Target, a GIY-YIG nuclease family protein from the Bacteroidota/Chlorobiota group: MNSGTYQLYIHVKKDLKIKVGSLGVCFFPKGLYNYTGSAMKNLEQRIARHKSKVKKIHWHIDYLLTSKSTEIIKVRKYPSTERKECYYNQKMTRKKGAFIPVKGFGSSDCRECESHLVGIR

Starting binder, a nanobody (VHH): EVQLVESGGGLVQAGESLRLSCAASGSISLIIRSGWYRQPPGKQREGVAAIDFVGDTEYAESVKGRFAISKANAKNTVYLQMNSLRPEDTAVYYCKVLDVDGDYWGQGTQVTVSS

A model of the two together, with the target as the first chain:
Amino acid sequence: MNSGTYQLYIHVKKDLKIKVGSLGVCFFPKGLYNYTGSAMKNLEQRIARHKSKVKKIHWHIDYLLTSKSTEIIKVRKYPSTERKECYYNQKMTRKKGAFIPVKGFGSSDCRECESHLVGIR
Amino acid sequence: EVQLVESGGGLVQAGESLRLSCAASGSISLIIRSGWYRQPPGKQREGVAAIDFVGDTEYAESVKGRFAISKANAKNTVYLQMNSLRPEDTAVYYCKVLDVDGDYWGQGTQVTVSS
């Protein structure tokens, strides 16, 4: 099955200030982050694209992941024919030590989630 | 499966020091946070110290300034340096590791501080 939800665990190696599209200049304290997304086809190719530092910017997460100071250190996949992005993201936001660095990050079409990028302390 | 092995406990006199080690082995994926808990005789288990992914630490008030937590990421090992030990520090000390795949506990190591 090449569809489903995925989570990227991202190490931000130093404090970053990055312009993220229409969200403007955003601040990312160094640390561990989780990004939740979905791909209803070509899931493995989507994940491979996230790992590339050289790509055309399409999503909020691309601004963060193309920085030399960030690294994907773990990927989780949840194969499914349904979109469960908000479900898995909400589980992350409820964890002890979770924080939201940027409101509206990766969640423009989602009313249930403040952000799909969650900082983990 | 993940295994946590504590070492470094023992019997010491008040004012002396001990260093506890906790090595994690097995199917460790990504350690988010590690820490030490203790259970004094006849009492409930209580938190002692914790260290997160980036190295930020927390301590129980009763041990601040005497105990120091640290880690060696390459060895999946967390340490507790215990200085200026007091009889009230006598307890079984437990390592706890929060991994992305679950919470794991060690079997415990006895620390006994005589006056």

Both the structures and the binding effects described here were computed by a model, not measured at the bench. Residues are numbered sequentially along each chain, not by an antibody scheme.

## Trial 1: p.Val54Met and p.Val100Gln

The starting nanobody was the first parent, the design each new variant is compared with. Val54, in its CDR2, packed against the target's Gly31. Val100, in CDR3, packed on the target's Tyr9, while its backbone hydrogen-bonded to the target's Arg76. The changes were p.Val54Met and p.Val100Gln.

The pair was predicted to bind much more weakly, so the parent stayed. The model could not place either new side chain reliably. One plausible reason is that Gln100 put a polar group where a greasy one had met an aromatic ring, though the longer Met54 may have contributed.

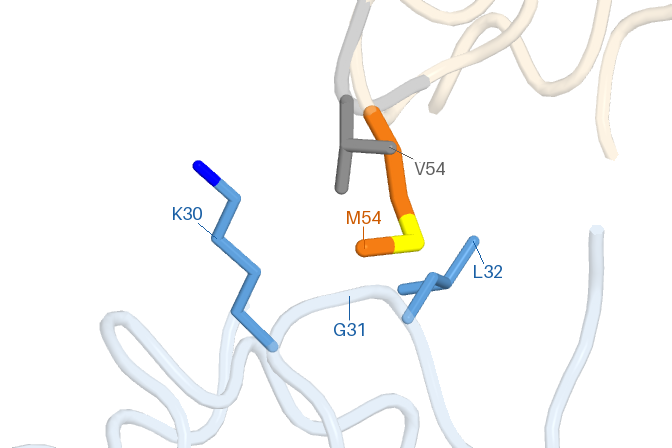
Close-up of p.Val54Met laid onto the parent's pose, near target residues Lys30, Gly31 and Leu32, with the old side chain in gray, the new one in orange and the target in blue. Throughout, dashed lines are the polar contacts of just the one model drawn; only those that persist from model to model count as bonds in the text.

## Trial 2: p.Asp52Asn and p.Val100Lys

Asp52, in CDR2, had only a marginal contact with the target's Arg121. Val100 still packed on the target's Tyr9 and made its backbone hydrogen bond to Arg76. The changes were p.Asp52Asn, which removes a negative charge, and p.Val100Lys, which adds a positive one.

The calculation strongly disfavored this variant, and the parent was kept. Neither new residue had a trustworthy position. Charge offers a likely explanation: the target's Lys74 and Arg76 lie nearby, and both changes made the binder more positive.

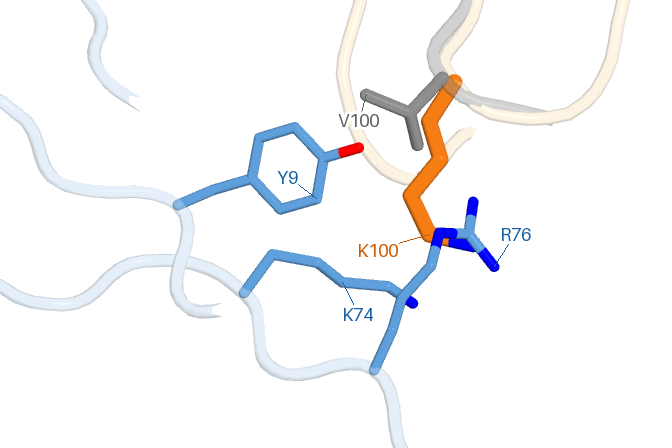
Close-up of p.Val100Lys laid onto the parent's pose, with target residues Tyr9, Lys74 and Arg76.

## Trial 3: p.Ser29Asn and p.Ile32Leu

Both changes fell in CDR1. Ser29 hydrogen-bonded to the target's Lys74, and Ile32 packed against the target's Ile120. The trial combined p.Ser29Asn with p.Ile32Leu, one polar swap and one greasy swap.

The variant was computed to be unfavorable, by a plain margin, and was not carried forward. Asn29 kept only faint contact with the target's Lys74 and Arg76, and Leu32 only grazed Leu32 and Ile120 of the target. The likely cost was the loss of a hydrogen bond and of snug packing, but the two cannot be separated.

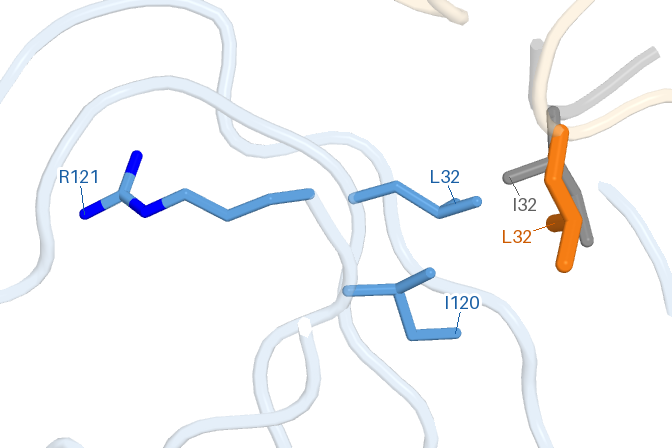
Close-up of p.Ile32Leu, with target residues Leu32, Ile120 and Arg121.

## Trial 4: p.Ser29Glu and p.Val54Ala

The same CDR1 serine, hydrogen-bonded to the target's Lys74, was changed again, this time by p.Ser29Glu. Alongside it came p.Val54Ala, which trimmed the side chain that packed on the target's Gly31.

This variant was predicted to bind more tightly, and it became the new parent. Glu29 formed salt bridges with the target's Lys74 and Arg76 and packed along Arg76. Ala54 was left with a slight touch on His11. Elsewhere, the binder's Asp56 gained a salt bridge with the target's Lys30, and Val100's backbone now hydrogen-bonded to Lys95. An acid facing two basic residues is a natural explanation, although the smaller residue at 54 may also have helped.

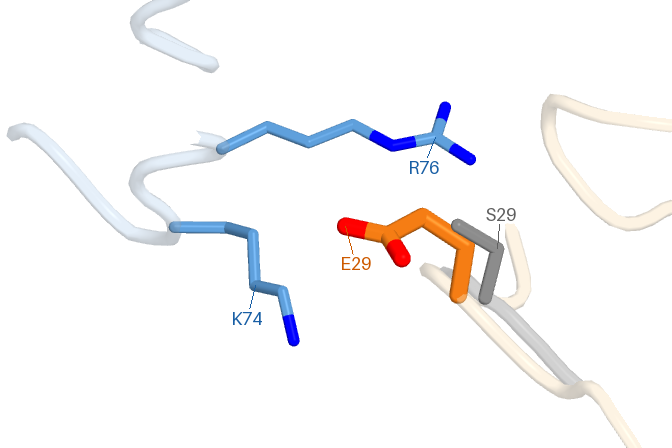
Close-up of p.Ser29Glu, with the old binder laid onto the new pose and target residues Lys74 and Arg76 drawn.

## Trial 5: p.Leu30Glu and p.Phe53Arg

Next came two greasy residues. The binder's Leu30 packed on the target's Tyr9, Leu32 and Ile73, and its Phe53 packed on His11, Leu32 and Ile73. The changes were p.Leu30Glu and p.Phe53Arg, so each gained a charge.

The result was computed to be highly unfavorable, and the parent from trial 4 stood. The model found no dependable position for either residue. Charged groups probably fit poorly against a patch built largely from Leu32, Ile73 and Tyr9.

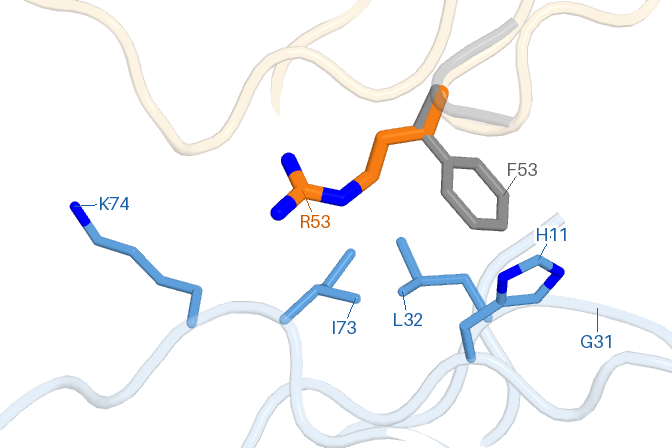
Close-up of p.Phe53Arg laid onto the parent's pose, with target residues His11, Gly31, Leu32, Ile73 and Lys74.

## Trial 6: p.Glu29Pro and p.Ile32Leu

In the current parent, Glu29 held salt bridges with the target's Lys74 and Arg76, and Ile32 packed on the target's Leu32. The changes were p.Glu29Pro and a second attempt at p.Ile32Leu.

Binding was predicted to be far weaker, and nothing was carried forward. Both residues lacked a confident placement. Proline has no charge to offer the two basic residues and also stiffens the backbone, so it may explain much of the drop, but the leucine was not tested alone.

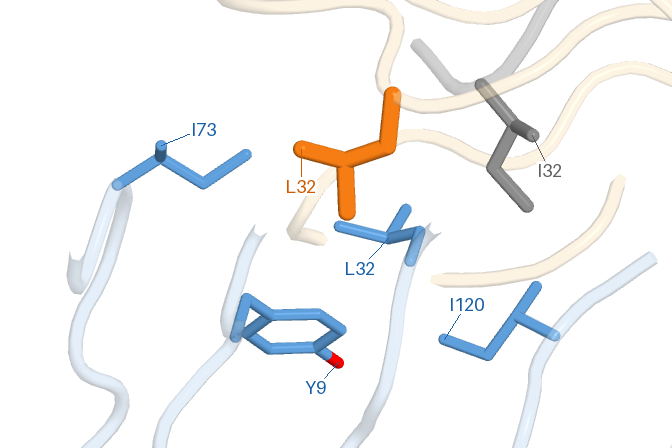
Close-up of p.Ile32Leu, with target residues Tyr9, Leu32, Ile73 and Ile120.

## Trial 7: p.Leu30Gly and p.Ala54Gly

Here two side chains were removed altogether. Leu30 packed on the target's Tyr9, Leu32 and Ile73, whereas Ala54 had only a light touch on His11. The changes were p.Leu30Gly and p.Ala54Gly.

The calculation disfavored the pair by a wide margin, leaving the parent in place. Neither glycine could be positioned with confidence. Since Leu30 had much more contact to lose, its missing greasy bulk is the likelier cause.

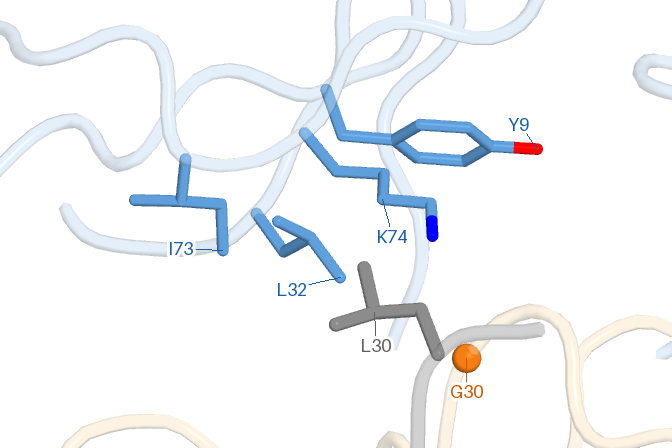
Close-up of p.Leu30Gly laid onto the parent's pose, with target residues Tyr9, Leu32, Ile73 and Lys74.

## Trial 8: p.Glu29Ser and p.Asp101Ser

Two acids were replaced by serine. Glu29 bridged to the target's Lys74 and Arg76, and Asp101, in CDR3, bridged to Arg76 and Lys95. The changes were p.Glu29Ser, which restored the starting residue, and p.Asp101Ser.

Much weaker binding was predicted, and the parent was retained. Ser29 was barely in contact with Lys74 and Arg76, and Ser101 had no lasting contact with the target. Losing two negative charges opposite three basic residues fits this large drop, without showing which acid mattered more.

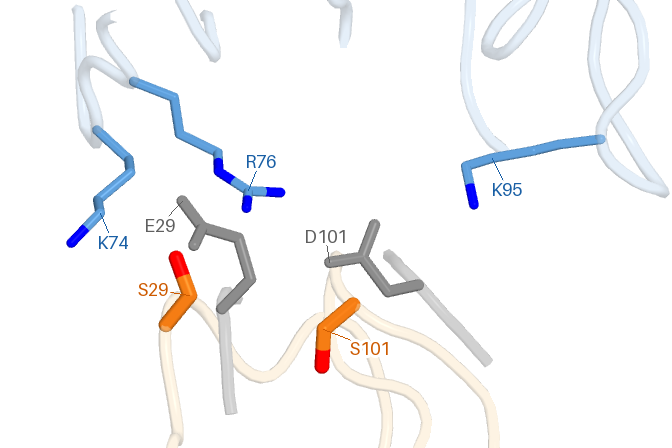
Close-up of p.Glu29Ser and p.Asp101Ser, with target residues Lys74, Arg76 and Lys95.

## Trial 9: p.Val100Thr and p.Asp103Lys

Val100 packed on the target's Tyr9 and used its backbone to hydrogen-bond to Lys95. Asp103, also in CDR3, had no stable contact with the target. The changes were p.Val100Thr, close in size but more polar, and p.Asp103Lys, which reverses a charge.

The variant was predicted to bind more weakly, and the parent carried on. Thr100 preserved both of the valine's contacts, while Lys103 sat close to the target's Lys96. Repulsion between the two lysines is a reasonable suspect, though the threonine is not cleared.

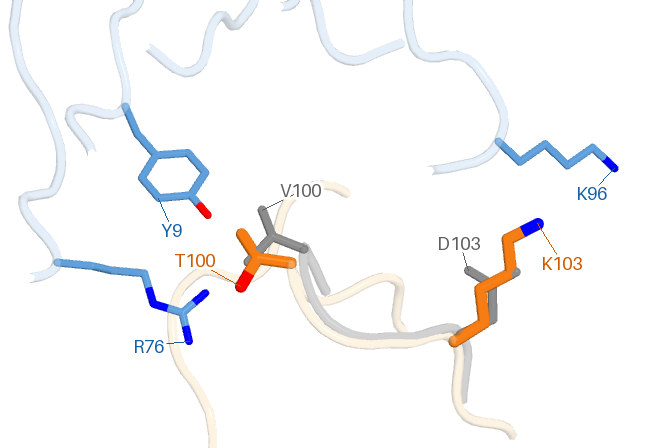
Close-up of p.Val100Thr and p.Asp103Lys, with target residues Tyr9, Arg76 and Lys96.

## Trial 10: p.Glu29Gly and p.Asp52Asn

Glu29, with its salt bridges to the target's Lys74 and Arg76, was changed by p.Glu29Gly. The accompanying change was p.Asp52Asn, at a position that had no steady contact with the target in this parent.

The pair was disfavored by the calculation, so the parent did not change. Gly29 still made a backbone hydrogen bond to Lys74, but there was no side chain left to bridge to anything, and Asn52 touched nothing consistently. Both changes removed negative charge, which probably suits this basic surface less well.

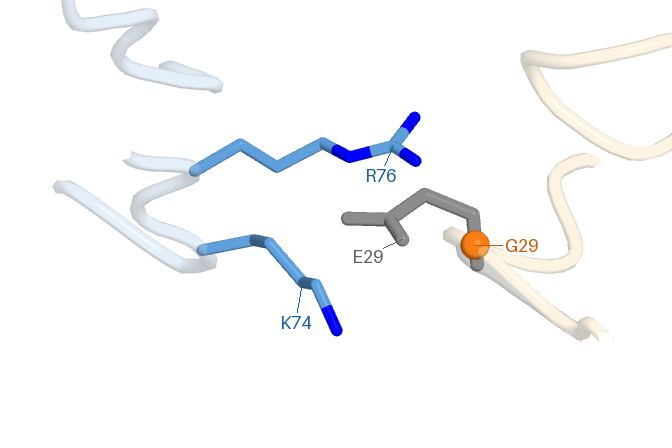
Close-up of p.Glu29Gly, with target residues Lys74 and Arg76.

## Trial 11: p.Ala54Gln and p.Leu98Ile

Ala54 had its slight contact with the target's His11, and Leu98, in CDR3, had no steady contact with the target. The changes were p.Ala54Gln, longer and polar, and p.Leu98Ile, a subtle change of greasy shape.

This too was computed to be unfavorable, and it was dropped. Yet Gln54 had gained a hydrogen bond to His11 and packed against it, while Ile98 still touched nothing. The contacts do not explain the result; an added contact is not always a net gain.

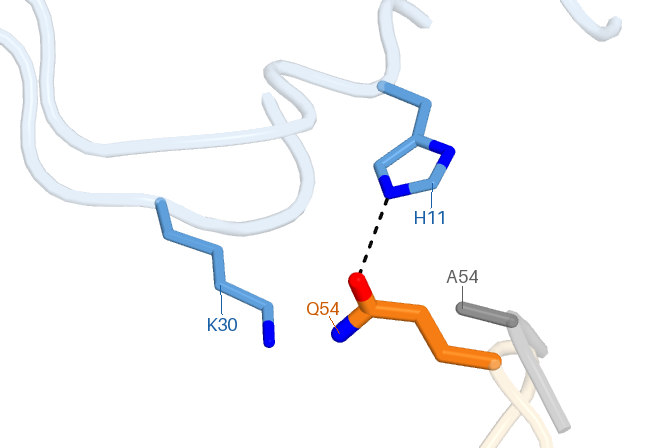
Close-up of p.Ala54Gln, with target residues His11 and Lys30.

## Trial 12: p.Ile32Val and p.Val100Leu

Two greasy residues were resized. Ile32 packed on the target's Leu32, and Val100 packed on Tyr9 with a backbone hydrogen bond to Lys95. The changes were p.Ile32Val, slightly smaller, and p.Val100Leu, slightly larger.

Weaker binding was predicted, and the parent remained. Val32 kept its packing on Leu32. Leu100 kept its earlier contacts and added Arg76, but the binder's neighboring Leu30 lost its packing on Tyr9. The larger Leu100 may have crowded that spot, though this remains a guess.

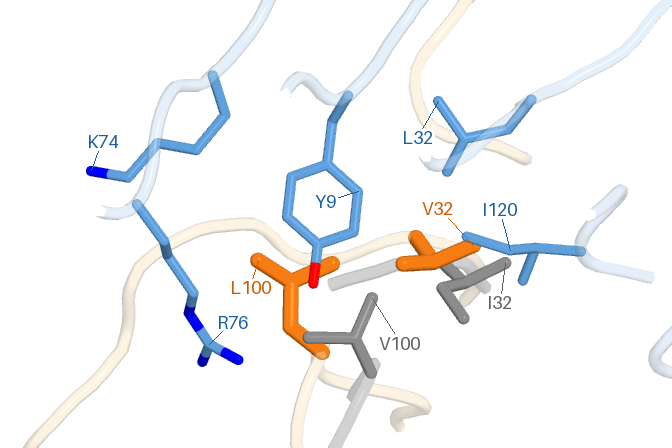
Close-up of p.Val100Leu and p.Ile32Val, with target residues Tyr9, Leu32, Lys74, Arg76 and Ile120.

## Trial 13: p.Asp56Glu and p.Asp103Glu

Two aspartates were each lengthened by one carbon while keeping their charge. Asp56, in CDR2, formed a salt bridge with the target's Lys30; Asp103 had no steady contact. The changes were p.Asp56Glu and p.Asp103Glu.

The pair was favored by the calculation and became the new parent. Glu56 kept the bridge to Lys30, and Glu103 still touched nothing consistently. Around them, Glu29 gained a hydrogen bond to and packing on the target's Tyr9 but lost its bridge to Lys74, while Val100 gained packing on Met92. The longer acids may have allowed a small resettling, but the contacts do not say which one mattered.

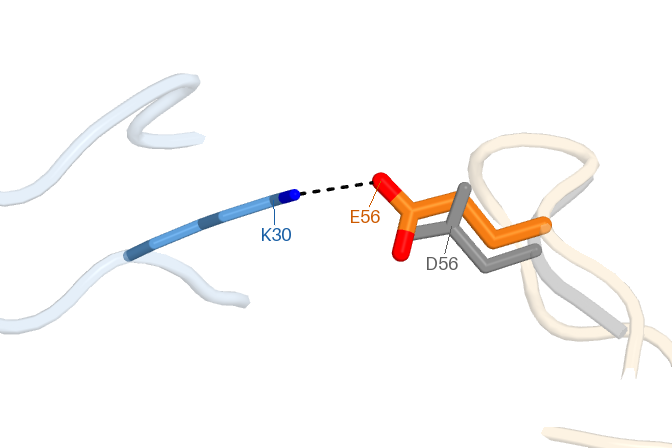
Close-up of p.Asp56Glu, with target residue Lys30.

## Trial 14: p.Phe53Tyr and p.Val100Phe

In the new parent, Phe53 packed on the target's His11, Leu32 and Ile73, and Val100 on Tyr9, Met92 and Lys95. The changes were p.Phe53Tyr, which adds a hydroxyl, and p.Val100Phe, which adds a whole ring.

The variant was predicted to bind far more weakly and was set aside. Neither aromatic side chain had a credible position in the model. Extra bulk at one or both sites is the simplest explanation.

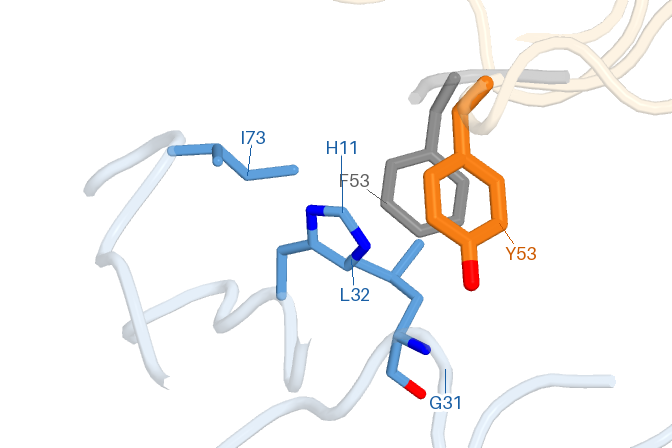
Close-up of p.Phe53Tyr, with target residues His11, Gly31, Leu32 and Ile73.

## Trial 15: p.Glu29Gly and p.Gly55Asp

Glu29 now hydrogen-bonded to and packed on the target's Tyr9, bridged to Arg76, and made a backbone hydrogen bond to Lys74. It was changed by p.Glu29Gly, together with p.Gly55Asp at a CDR2 position without steady contact.

The calculation judged the combination unfavorable, and the parent held. Gly29 kept only the backbone bond to Lys74, and Asp55 reached nothing lasting. The binder's Asp101 moved its salt bridge from Lys95 to Arg76, and Val100 lost its packing on Met92 and Lys95. The missing glutamate side chain probably accounts for part of the loss.

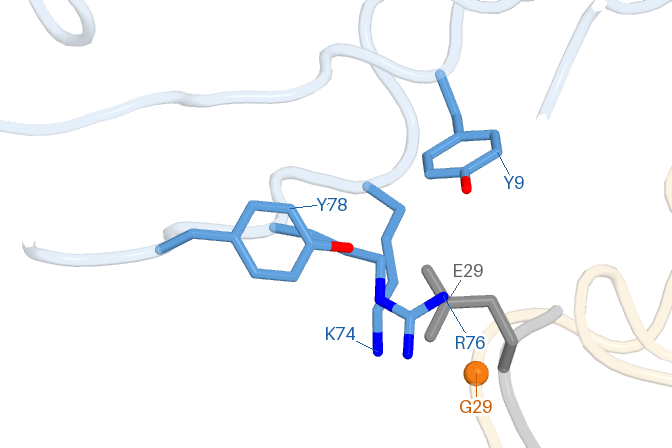
Close-up of p.Glu29Gly, with target residues Tyr9, Lys74, Arg76 and Tyr78.

## Trial 16: p.Glu29Tyr and p.Phe53Val

Glu29, with its contacts to the target's Tyr9, Lys74 and Arg76, was changed by p.Glu29Tyr. Phe53, packed on His11, Leu32 and Ile73, was changed by p.Phe53Val.

Predicted binding fell sharply, and the parent was unchanged. Tyr29 was well occupied, packing on Tyr9, Lys74 and Arg76 and hydrogen-bonding through its side chain to the backbone of Val75 and Arg76. Val53, however, reached only Leu32. The lost negative charge and the smaller greasy surface are both likely contributors.

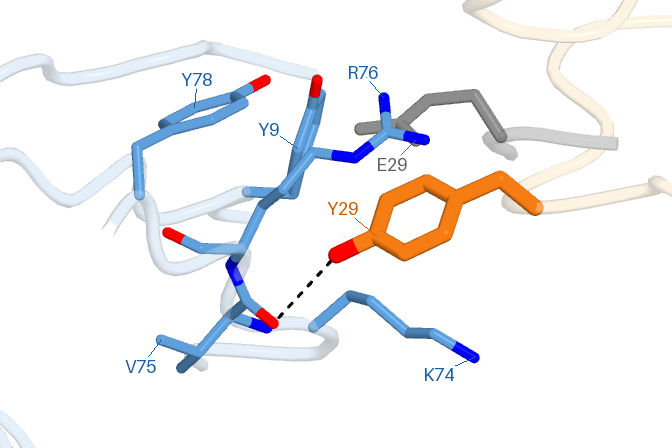
Close-up of p.Glu29Tyr, with target residues Tyr9, Lys74, Val75, Arg76 and Tyr78.

## Trial 17: p.Ile28Pro and p.Ile32Lys

Ile28, in CDR1, lightly touched the target's Lys74, and Ile32 packed on Ile120. The changes were p.Ile28Pro and p.Ile32Lys.

The variant was predicted to bind more weakly, so the parent was kept. Pro28 made a backbone hydrogen bond to Lys74. Lys32 packed on the target's Leu32, and its side chain hydrogen-bonded to the backbone of Arg121. Val100 lost its packing on Met92 and Lys95. Another positive charge on a surface already rich in lysine and arginine is a plausible drawback.

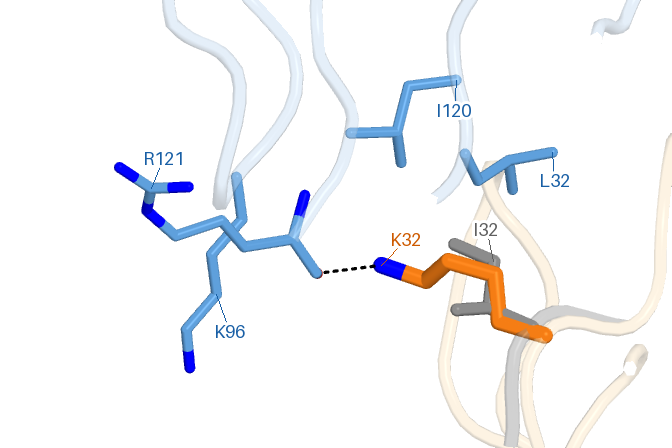
Close-up of p.Ile32Lys, with target residues Leu32, Lys96, Ile120 and Arg121.

## Trial 18: p.Phe53His and p.Val100Ala

Phe53 still packed on the target's His11, Leu32 and Ile73, and Val100 on Tyr9, Met92 and Lys95. The changes were p.Phe53His, a smaller and more polar ring, and p.Val100Ala, a shorter greasy side chain.

The pair was computed to be strongly unfavorable and was not adopted. The model gave no firm placement for either residue. Both changes reduced greasy surface, which probably weakened the packing.

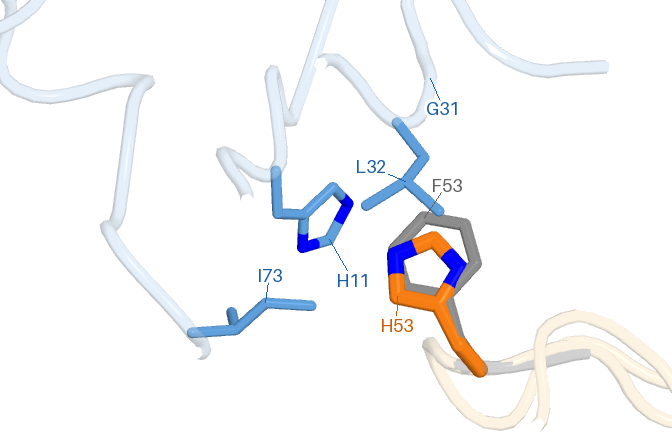
Close-up of p.Phe53His laid onto the parent's pose, with target residues His11, Gly31, Leu32 and Ile73.

## The final design

The best design overall was the parent set in trial 13, carrying p.Ser29Glu, p.Val54Ala, p.Asp56Glu and p.Asp103Glu. It was predicted to bind much more tightly than the starting nanobody, with moderate confidence in its modelled interface: EVQLVESGGGLVQAGESLRLSCAASGSIELIIRSGWYRQPPGKQREGVAAIDFAGETEYAESVKGRFAISKANAKNTVYLQMNSLRPEDTAVYYCKVLDVDGEYWGQGTQVTVSS

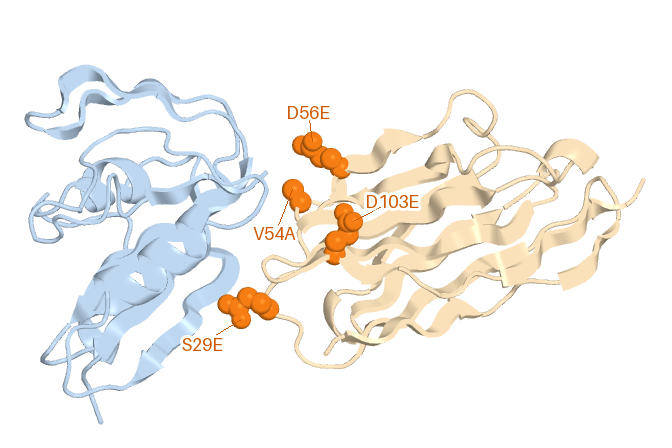
The whole final complex, with the target in pale blue, the binder in pale orange and the side chains that differ from the start as orange spheres.

## What this target wants from a binder

The predictions favor a greasy center ringed by acids. At the center, Phe53 and Leu30 cover the target's Leu32 and Ile73, with Phe53 also reaching His11 and Leu30 reaching Tyr9. Every replacement tried at either position came with a large predicted loss. Position 100 favors valine: polar, charged, smaller and larger residues all appeared in weaker variants. Position 32 favors isoleucine, though less sharply. All these changes were made in pairs, so the individual costs remain uncertain.

Around that center, the target presents Lys30, Lys74, Arg76 and Lys95. Glutamate is favored at position 29, where asparagine, serine, glycine, proline and tyrosine all featured in weaker designs. An acid also looks useful at 56, facing Lys30, and at 101, facing Lys95 or Arg76. Alanine at 54 was part of a better design, while methionine, glycine and glutamine there were part of worse ones.

The predictions advise against adding positive charge, putting polar groups into the greasy center, or resizing side chains that already fit. They also caution against counting contacts: Gln54 and Tyr29 both gained some in variants that were predicted to bind more weakly.